Student: The target is large ribosomal subunit protein uL22 from unclassified Elusimicrobiota: MEATAHARFQRYGTRKVAQVLKEIRGKSVLEAERLLPMIPRICSRMISKAVRSAAANLVNQATKAGRPLAPEKVYIKSCWSTMGPMGNMKRMLPAPQGRAYTFKRKVCHLTVVVSDERVMGKRK

The starting binder is a nanobody: EVQLVESGGGLVQPGGSLRLSCAASGRTDFLKTMAWFRQAPGQEREFVAGINLRDGRTLYADSVRGRFTNSRDNSKNTLYLQMNSLRAEDTAVYYCAASWFYLPDDLHDAGVYAYWGQGTLVTVSS

Computed backbone of the complex, before any changes:
Amino acid sequence: MEATAHARFQRYGTRKVAQVLKEIRGKSVLEAERLLPMIPRICSRMISKAVRSAAANLVNQATKAGRPLAPEKVYIKSCWSTMGPMGNMKRMLPAPQGRAYTFKRKVCHLTVVVSDERVMGKRK
Amino acid sequence: EVQLVESGGGLVQPGGSLRLSCAASGRTDFLKTMAWFRQAPGQEREFVAGINLRDGRTLYADSVRGRFTNSRDNSKNTLYLQMNSLRAEDTAVYYCAASWFYLPDDLHDAGVYAYWGQGTLVTVSS
């Protein structure tokens, strides 16, 4: 049984997000929630919220199926970030003195998939 | 195996008071956060009040601040919502919610709560 949560249009670089995701991939949600506050990256709060939302979705789904889940049996099956569609949004401001400036915005989309089954084939 | 049961709803006149209760049963030792939400007909579910069960920190929606008080009885795993100075716009079904996680910045976000009660109706009408 699986559930998913998304955090779209997040103002973080995909590379830094991916570094944090590496630390929690395959872990239980309880273990991930213990680790994330210890990681000194501001994106960890966004990731933690997505993990919590995915866990809540799975528990709700399991409850509706008549299969209550214990918190320790919820695992991060997969998680990834992708670059948002506005990777190079450039806008020239009209400046009469010929001065123009552009904006670049880093945007990512985070996806977290949780499961009641531990990912097989991984060594701790 | 966490169950939340709300009680205390009813009909009350404007300016009156009600006290809602949410009894938590089952494997409640894992719960870290509890909250009240409400939903009026035709509207989305709205945060009312939340509490961190470890440190007692509370947050209130602006619409209820100063009128509603969130509290709990640690020995009975019961969350209370004392509602004073009730108004017609407080009419809604009130839901209790709970989470395994501390939610220091997300108490107001319904999407992070795993457990929900069935709700109790509060009607404020003359």
């Amino acid at each position: 049984m699986e559930a998913t949560a998304h955090a779209r249009f997040q103002r973080y670089g995909t590379r830094k997000v991916a570094q944090v995701l590496k630390e929690i991939r395959g872990k239980s949600v309880l273990e991930a929630e213990r680790l994330l506050p210890m990681i000194p990256r501001i994106c960890s709060r966004m990731i933690s919220k997505a993990v919590r939302s995915a866990a809540a979705n799975l528990v709700n789904q399991a409850t509706k199926a008549g299969r209550p889940l214990a918190p320790e049996k919820v695992y991060i099956k997969s998680c990834w970030s992708t670059m948002g569609p506005m990777g190079n949004m450039k806008r020239m401001l009209p400046a009469p003195q010929g001065r123009a400036y552009t904006f670049k915005r880093k945007v990512c989309h985070l996806t977290v998939v949780v499961s009641d089954e531990r990912v097989m084939g991984k060594r701790k | 195996e966490v169950q939340l049961v709300e009680s205390g709803g009813g009909l009350v006149q404007p300016g009156g008071s009600l006290r809602l209760s949410c009894a938590a049963s089952g494997r409640t030792d894992f719960l870290k956060t509890m909250a009240w939400f409400r939903q009026a007909p035709g509207q989305e579910r709205e945060f009312v009040a939340g509490i961190n069960l470890r440190d007692g920190r509370t947050l209130y929606a602006d619409s209820v601040r100063g009128r509603f008080t969130n509290s709990r009885d640690n020995s009975k795993n019961t969350l209370y919502l004392q509602m004073n100075s009730l108004r017609a716009e407080d009419t809604a079904v009130y839901y209790c919610a709970a989470s395994w996680f501390y939610l220091p910045d997300d108490l107001h976000d319904a999407g992070v709560y795993a457990y929900w009660g069935q709700g109790t109706l509060v009607t404020v009408s003359s």

Where do they meet?

Tutor: Mostly along a helical face of the target. Its Arg45, Lys49 and Arg52 form a basic patch, while Val29, Ala55, Ala56 and Val59 offer a nonpolar surface, joined by a loop carrying Pro71 and Glu72. The nanobody's CDR3 covers the helical face, and CDR1 meets the loop. Numbering is sequential along each chain, with no antibody scheme. All structures and binding effects here come from computation rather than measurement.

Student: Would the binder bind better or worse after V112L?

Tutor: Better, by prediction. In CDR3, Val112 rests against the target's Arg52, and the longer leucine also reaches Lys49 and Ser53. That wider coverage seems to outweigh losses elsewhere: the binder's Trp100 leaves target Ala70, and target Arg52 loses its packing with binder Leu103 and its salt bridge with binder Asp106. This variant becomes the template, the design on which further replacements are made and against which they are judged.

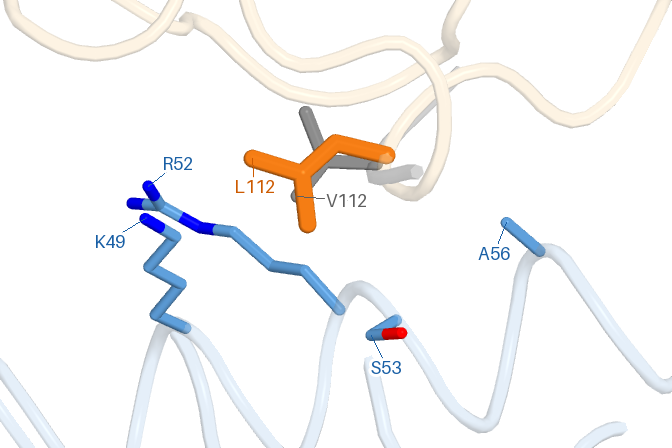
V112L beside target Lys49, Arg52, Ser53 and Ala56, with the old side chain gray, the new one orange and target residues blue. In every panel, a dashed line is a polar contact in that particular model; the discussion ignores those that don't recur across predictions.

Student: Rate D109Y: helps, hurts, or neutral?

Tutor: It hurts predicted binding badly. Asp109 in CDR3 forms a salt bridge with the target's Lys49, and with tyrosine there the binder cannot be placed reliably. Losing the negative charge is a plausible cause, though the ring's bulk may also matter. The template keeps aspartate.

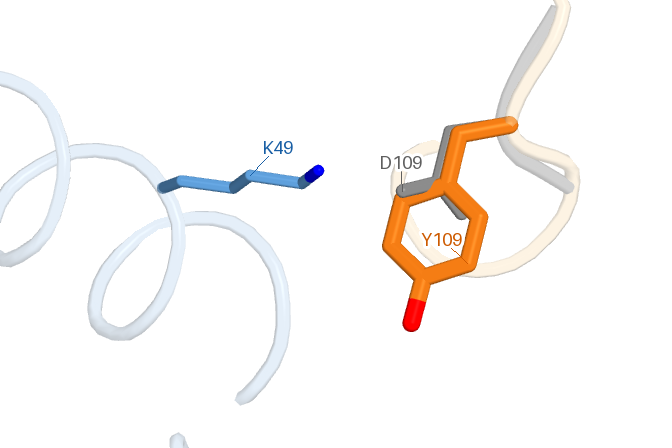
D109Y with the target's Lys49.

Student: Tell me if Y102R + D106V compromises binding.

Tutor: Yes, severely, in the prediction. Within the template's CDR3, Tyr102 only grazes target Arg52, while Asp106 lies against target Lys49 and pairs with its charge. The variant has no trustworthy pose and is dropped. Adding a positive charge and removing a negative one both look unsuitable beside a basic patch, but their effects cannot be separated.

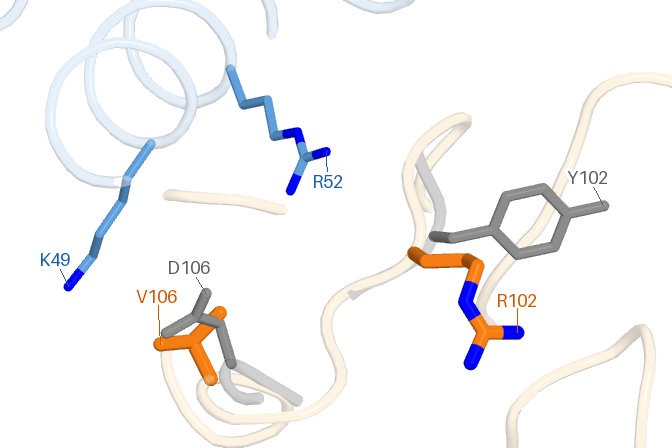
Y102R + D106V with target Lys49 and Arg52.

Student: Is binding better or worse after R27T + D106E?

Tutor: Far worse, as modelled, so neither is kept. Arg27 in CDR1 makes a salt bridge to target Glu72, as the binder's Asp106 does to target Lys49. Threonine removes the charge at 27, while glutamate keeps the charge at 106 on a longer side chain. No dependable pose emerges, and this pair alone cannot say which is responsible.

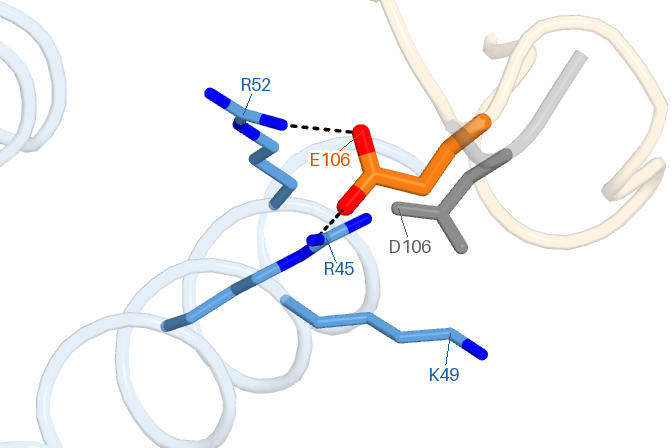
The D106E replacement of this pair, with target Arg45, Lys49 and Arg52.

Student: Does F30Y help, hurt, or make no difference?

Tutor: It is predicted to be neutral. Phenylalanine and tyrosine at this CDR1 position both lean on the target's Pro71, so the added hydroxyl appears to contribute little. The template retains Phe30.

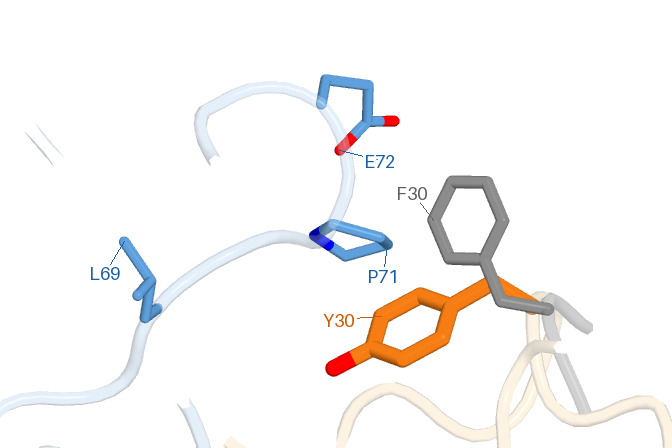
F30Y near target Leu69, Pro71 and Glu72.

Student: Does Y115F compromise binding?

Tutor: No, computed binding is intact. At the end of CDR3, either ring sits against target Val59, which suggests the hydroxyl is dispensable. The binder's Trp100 regains contact with target Ala70, but without a clear benefit, and the template is unchanged.

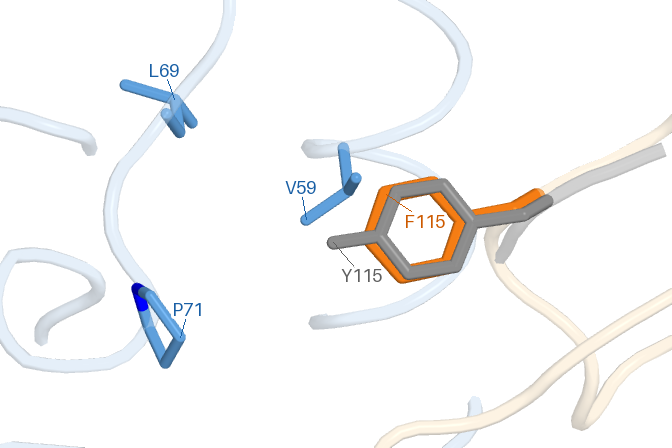
Y115F with target Val59, Leu69 and Pro71.

Student: Would the nanobody bind better or worse after F101P?

Tutor: Much worse, the prediction says. Phe101 in CDR3 nestles against the target's Val29, Glu33, Arg52 and Ala55. Proline cannot cover that surface and also restricts the backbone, either of which could explain why no convincing complex results. Phe101 stays.

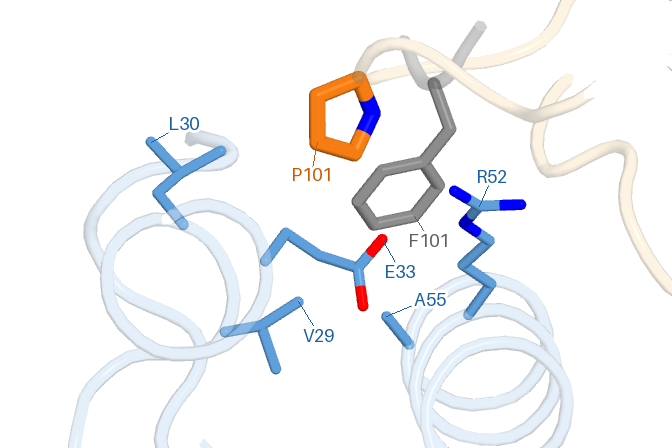
F101P laid onto the template's pose, with target Val29, Leu30, Glu33, Arg52 and Ala55.

Student: Rate D106E by itself: helps, hurts, or neutral?

Tutor: It hurts modelled binding, though less than when paired with R27T. The binder's Asp106 both touches target Lys49 and forms a salt bridge with it, whereas glutamate leaves the pose uncertain. Since the charge is the same, side-chain length probably matters here. Aspartate is retained.

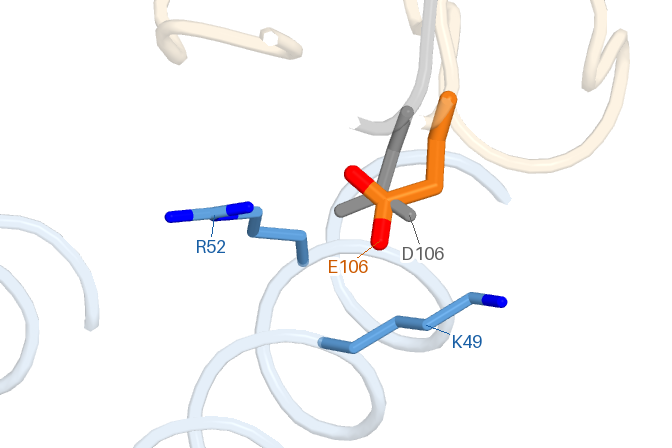
D106E beside target Lys49 and Arg52.

Student: Tell me if G111N + A114N compromises binding.

Tutor: Yes, a large loss is expected. In CDR3, Gly111 skims the target's Ser53, Ala56 and Asn57, and Ala114 fits against its Ala56 and Val59. A larger, polar asparagine might suit that close nonpolar contact poorly, but with simultaneous replacements and no reliable pose, that is a guess. The pair is set aside.

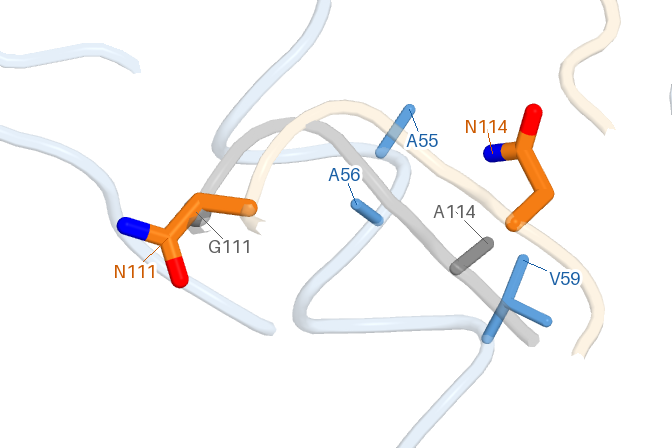
G111N + A114N with target Ala55, Ala56 and Val59.

Student: Better or worse after R27L?

Tutor: Far worse, by prediction. Leucine cannot reproduce the salt bridge from binder Arg27 to target Glu72, and the binder's placement becomes doubtful. Together with the extra damage R27T adds to D106E, this suggests the charge pair is important. The template keeps Arg27.

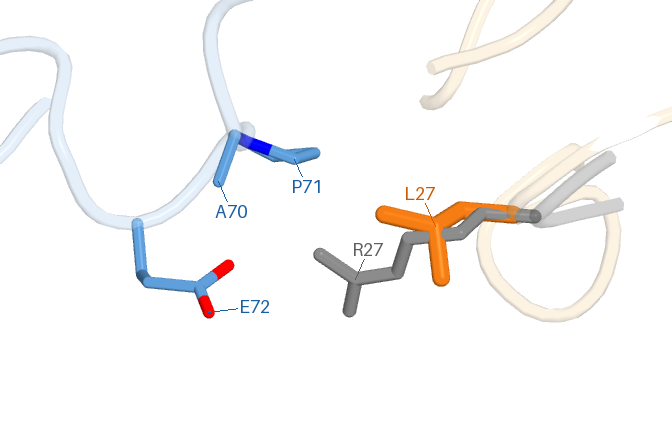
R27L near target Ala70, Pro71 and Glu72.

Student: How does F30D + Y113N rate: helpful, harmful, or neutral?

Tutor: Very harmful to computed binding, so it is discarded. The binder's Phe30 rests on target Pro71, and its Tyr113, in CDR3, just brushes target Ala56. The variant yields no credible pose. Aspartate is a poor partner for a nonpolar proline ring, but losing the tyrosine could contribute too.

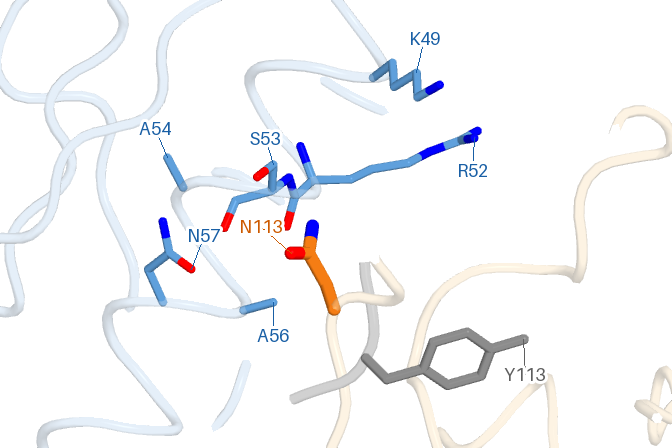
Y113N from this pair, laid onto the template's pose, with target residues including Ser53, Ala56 and Asn57.

Student: Does Y113L compromise binding?

Tutor: Yes, predicted binding weakens, and the leucine variant has no assured pose. The faint contact between binder Tyr113 and target Ala56 doesn't explain this. Perhaps the ring supports the shape of CDR3. Tyrosine stays.

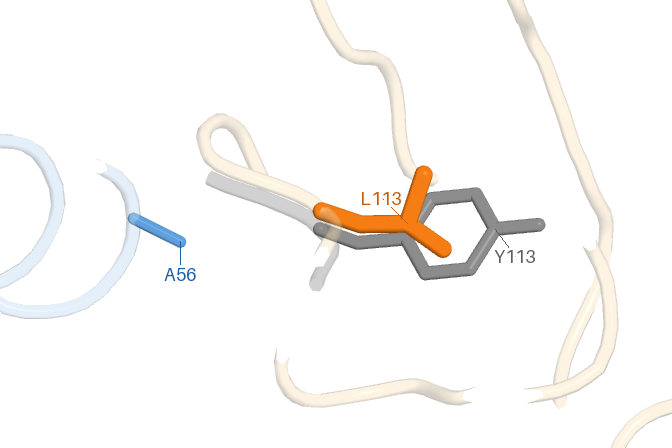
Y113L with the target's Ala56.

Student: Would the binder bind better or worse after W100F + G111N?

Tutor: Far better, as modelled, and this becomes the template. Trp100 in CDR3 contacts the target's Ala55, Val59, Pro71 and Val74, and the smaller phenylalanine keeps all but Val74. The binder's Asn111, like the glycine before it, only skims target Ser53, Ala56 and Asn57. Meanwhile, binder Ala114 gains a backbone hydrogen bond to target Asn60. CDR3 may settle more favorably against the helix, but neither replacement can be credited alone. Asn111 is evidently acceptable in this setting, which casts suspicion on A114N in the earlier pair.

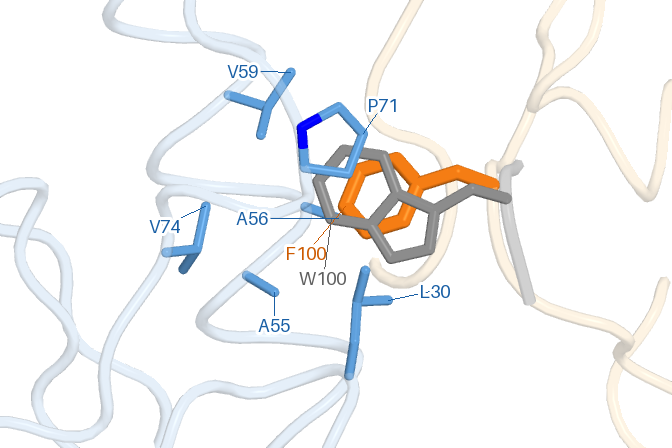
W100F from this pair, with target residues including Ala55, Val59, Pro71 and Val74.

Student: Rate F30I: helps, hurts, or neutral?

Tutor: It helps predicted binding. In the current template, Phe30 no longer has a steady target contact. Isoleucine restores packing against target Pro71, and the binder's Leu103 again meets target Arg52. The compact, branched side chain may fit this arrangement better than a ring. This variant is now the template.

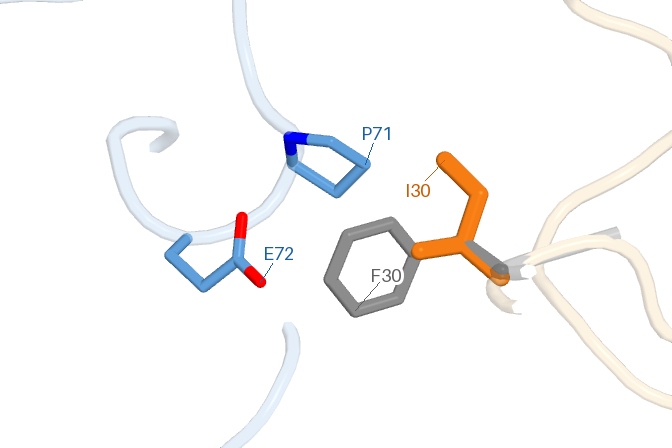
F30I beside target Pro71 and Glu72.

Student: Tell me if S99T compromises binding.

Tutor: No, binding is expected to stay about the same. Neither serine nor threonine at this CDR3 position consistently touches the target. The salt bridge from binder Asp106 to target Arg52, which has reappeared in the template, is lost at little apparent cost. Ser99 is retained.

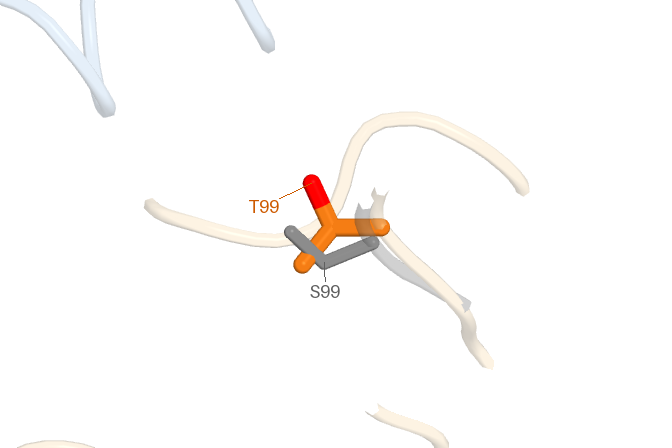
S99T, with no target residue close enough to be drawn.

Student: Which design comes out best overall?

Tutor: The one carrying F30I + W100F + G111N + V112L. It is predicted to bind far better than the starting nanobody, with a confidently modelled interface: EVQLVESGGGLVQPGGSLRLSCAASGRTDILKTMAWFRQAPGQEREFVAGINLRDGRTLYADSVRGRFTNSRDNSKNTLYLQMNSLRAEDTAVYYCAASFFYLPDDLHDANLYAYWGQGTLVTVSS

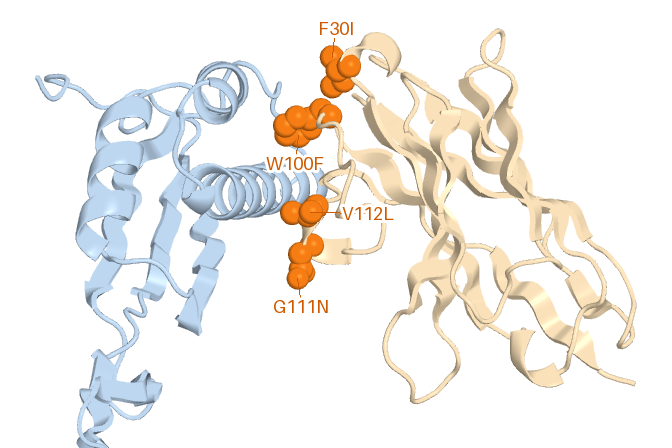
The whole final complex, with the target pale blue, the binder pale orange and side chains that differ from the start as orange spheres.

Student: So what does this target want from a binder?

Tutor: The predictions favor matched charges alongside well-fitted nonpolar packing. Facing the target's basic patch, the binder keeps Asp106 and Asp109 for target Lys49, and Asp105, never varied here, for target Arg45. The binder's Leu112 covers more of that patch than valine does. At the target's loop, the predictions favor binder Arg27 opposite Glu72 and a nonpolar residue at binder position 30 against Pro71, with isoleucine preferred in the final setting.

On the target's nonpolar surface, they favor the binder's Phe101, its Phe100 in combination with Asn111, probably a small residue such as alanine at 114, and either tyrosine or phenylalanine at 115. They argue against removing the binder's charges at 27 or 109, lengthening Asp106, making CDR3 more positive beside the basic patch, putting proline at 101, or replacing Tyr113 merely because it makes so little contact.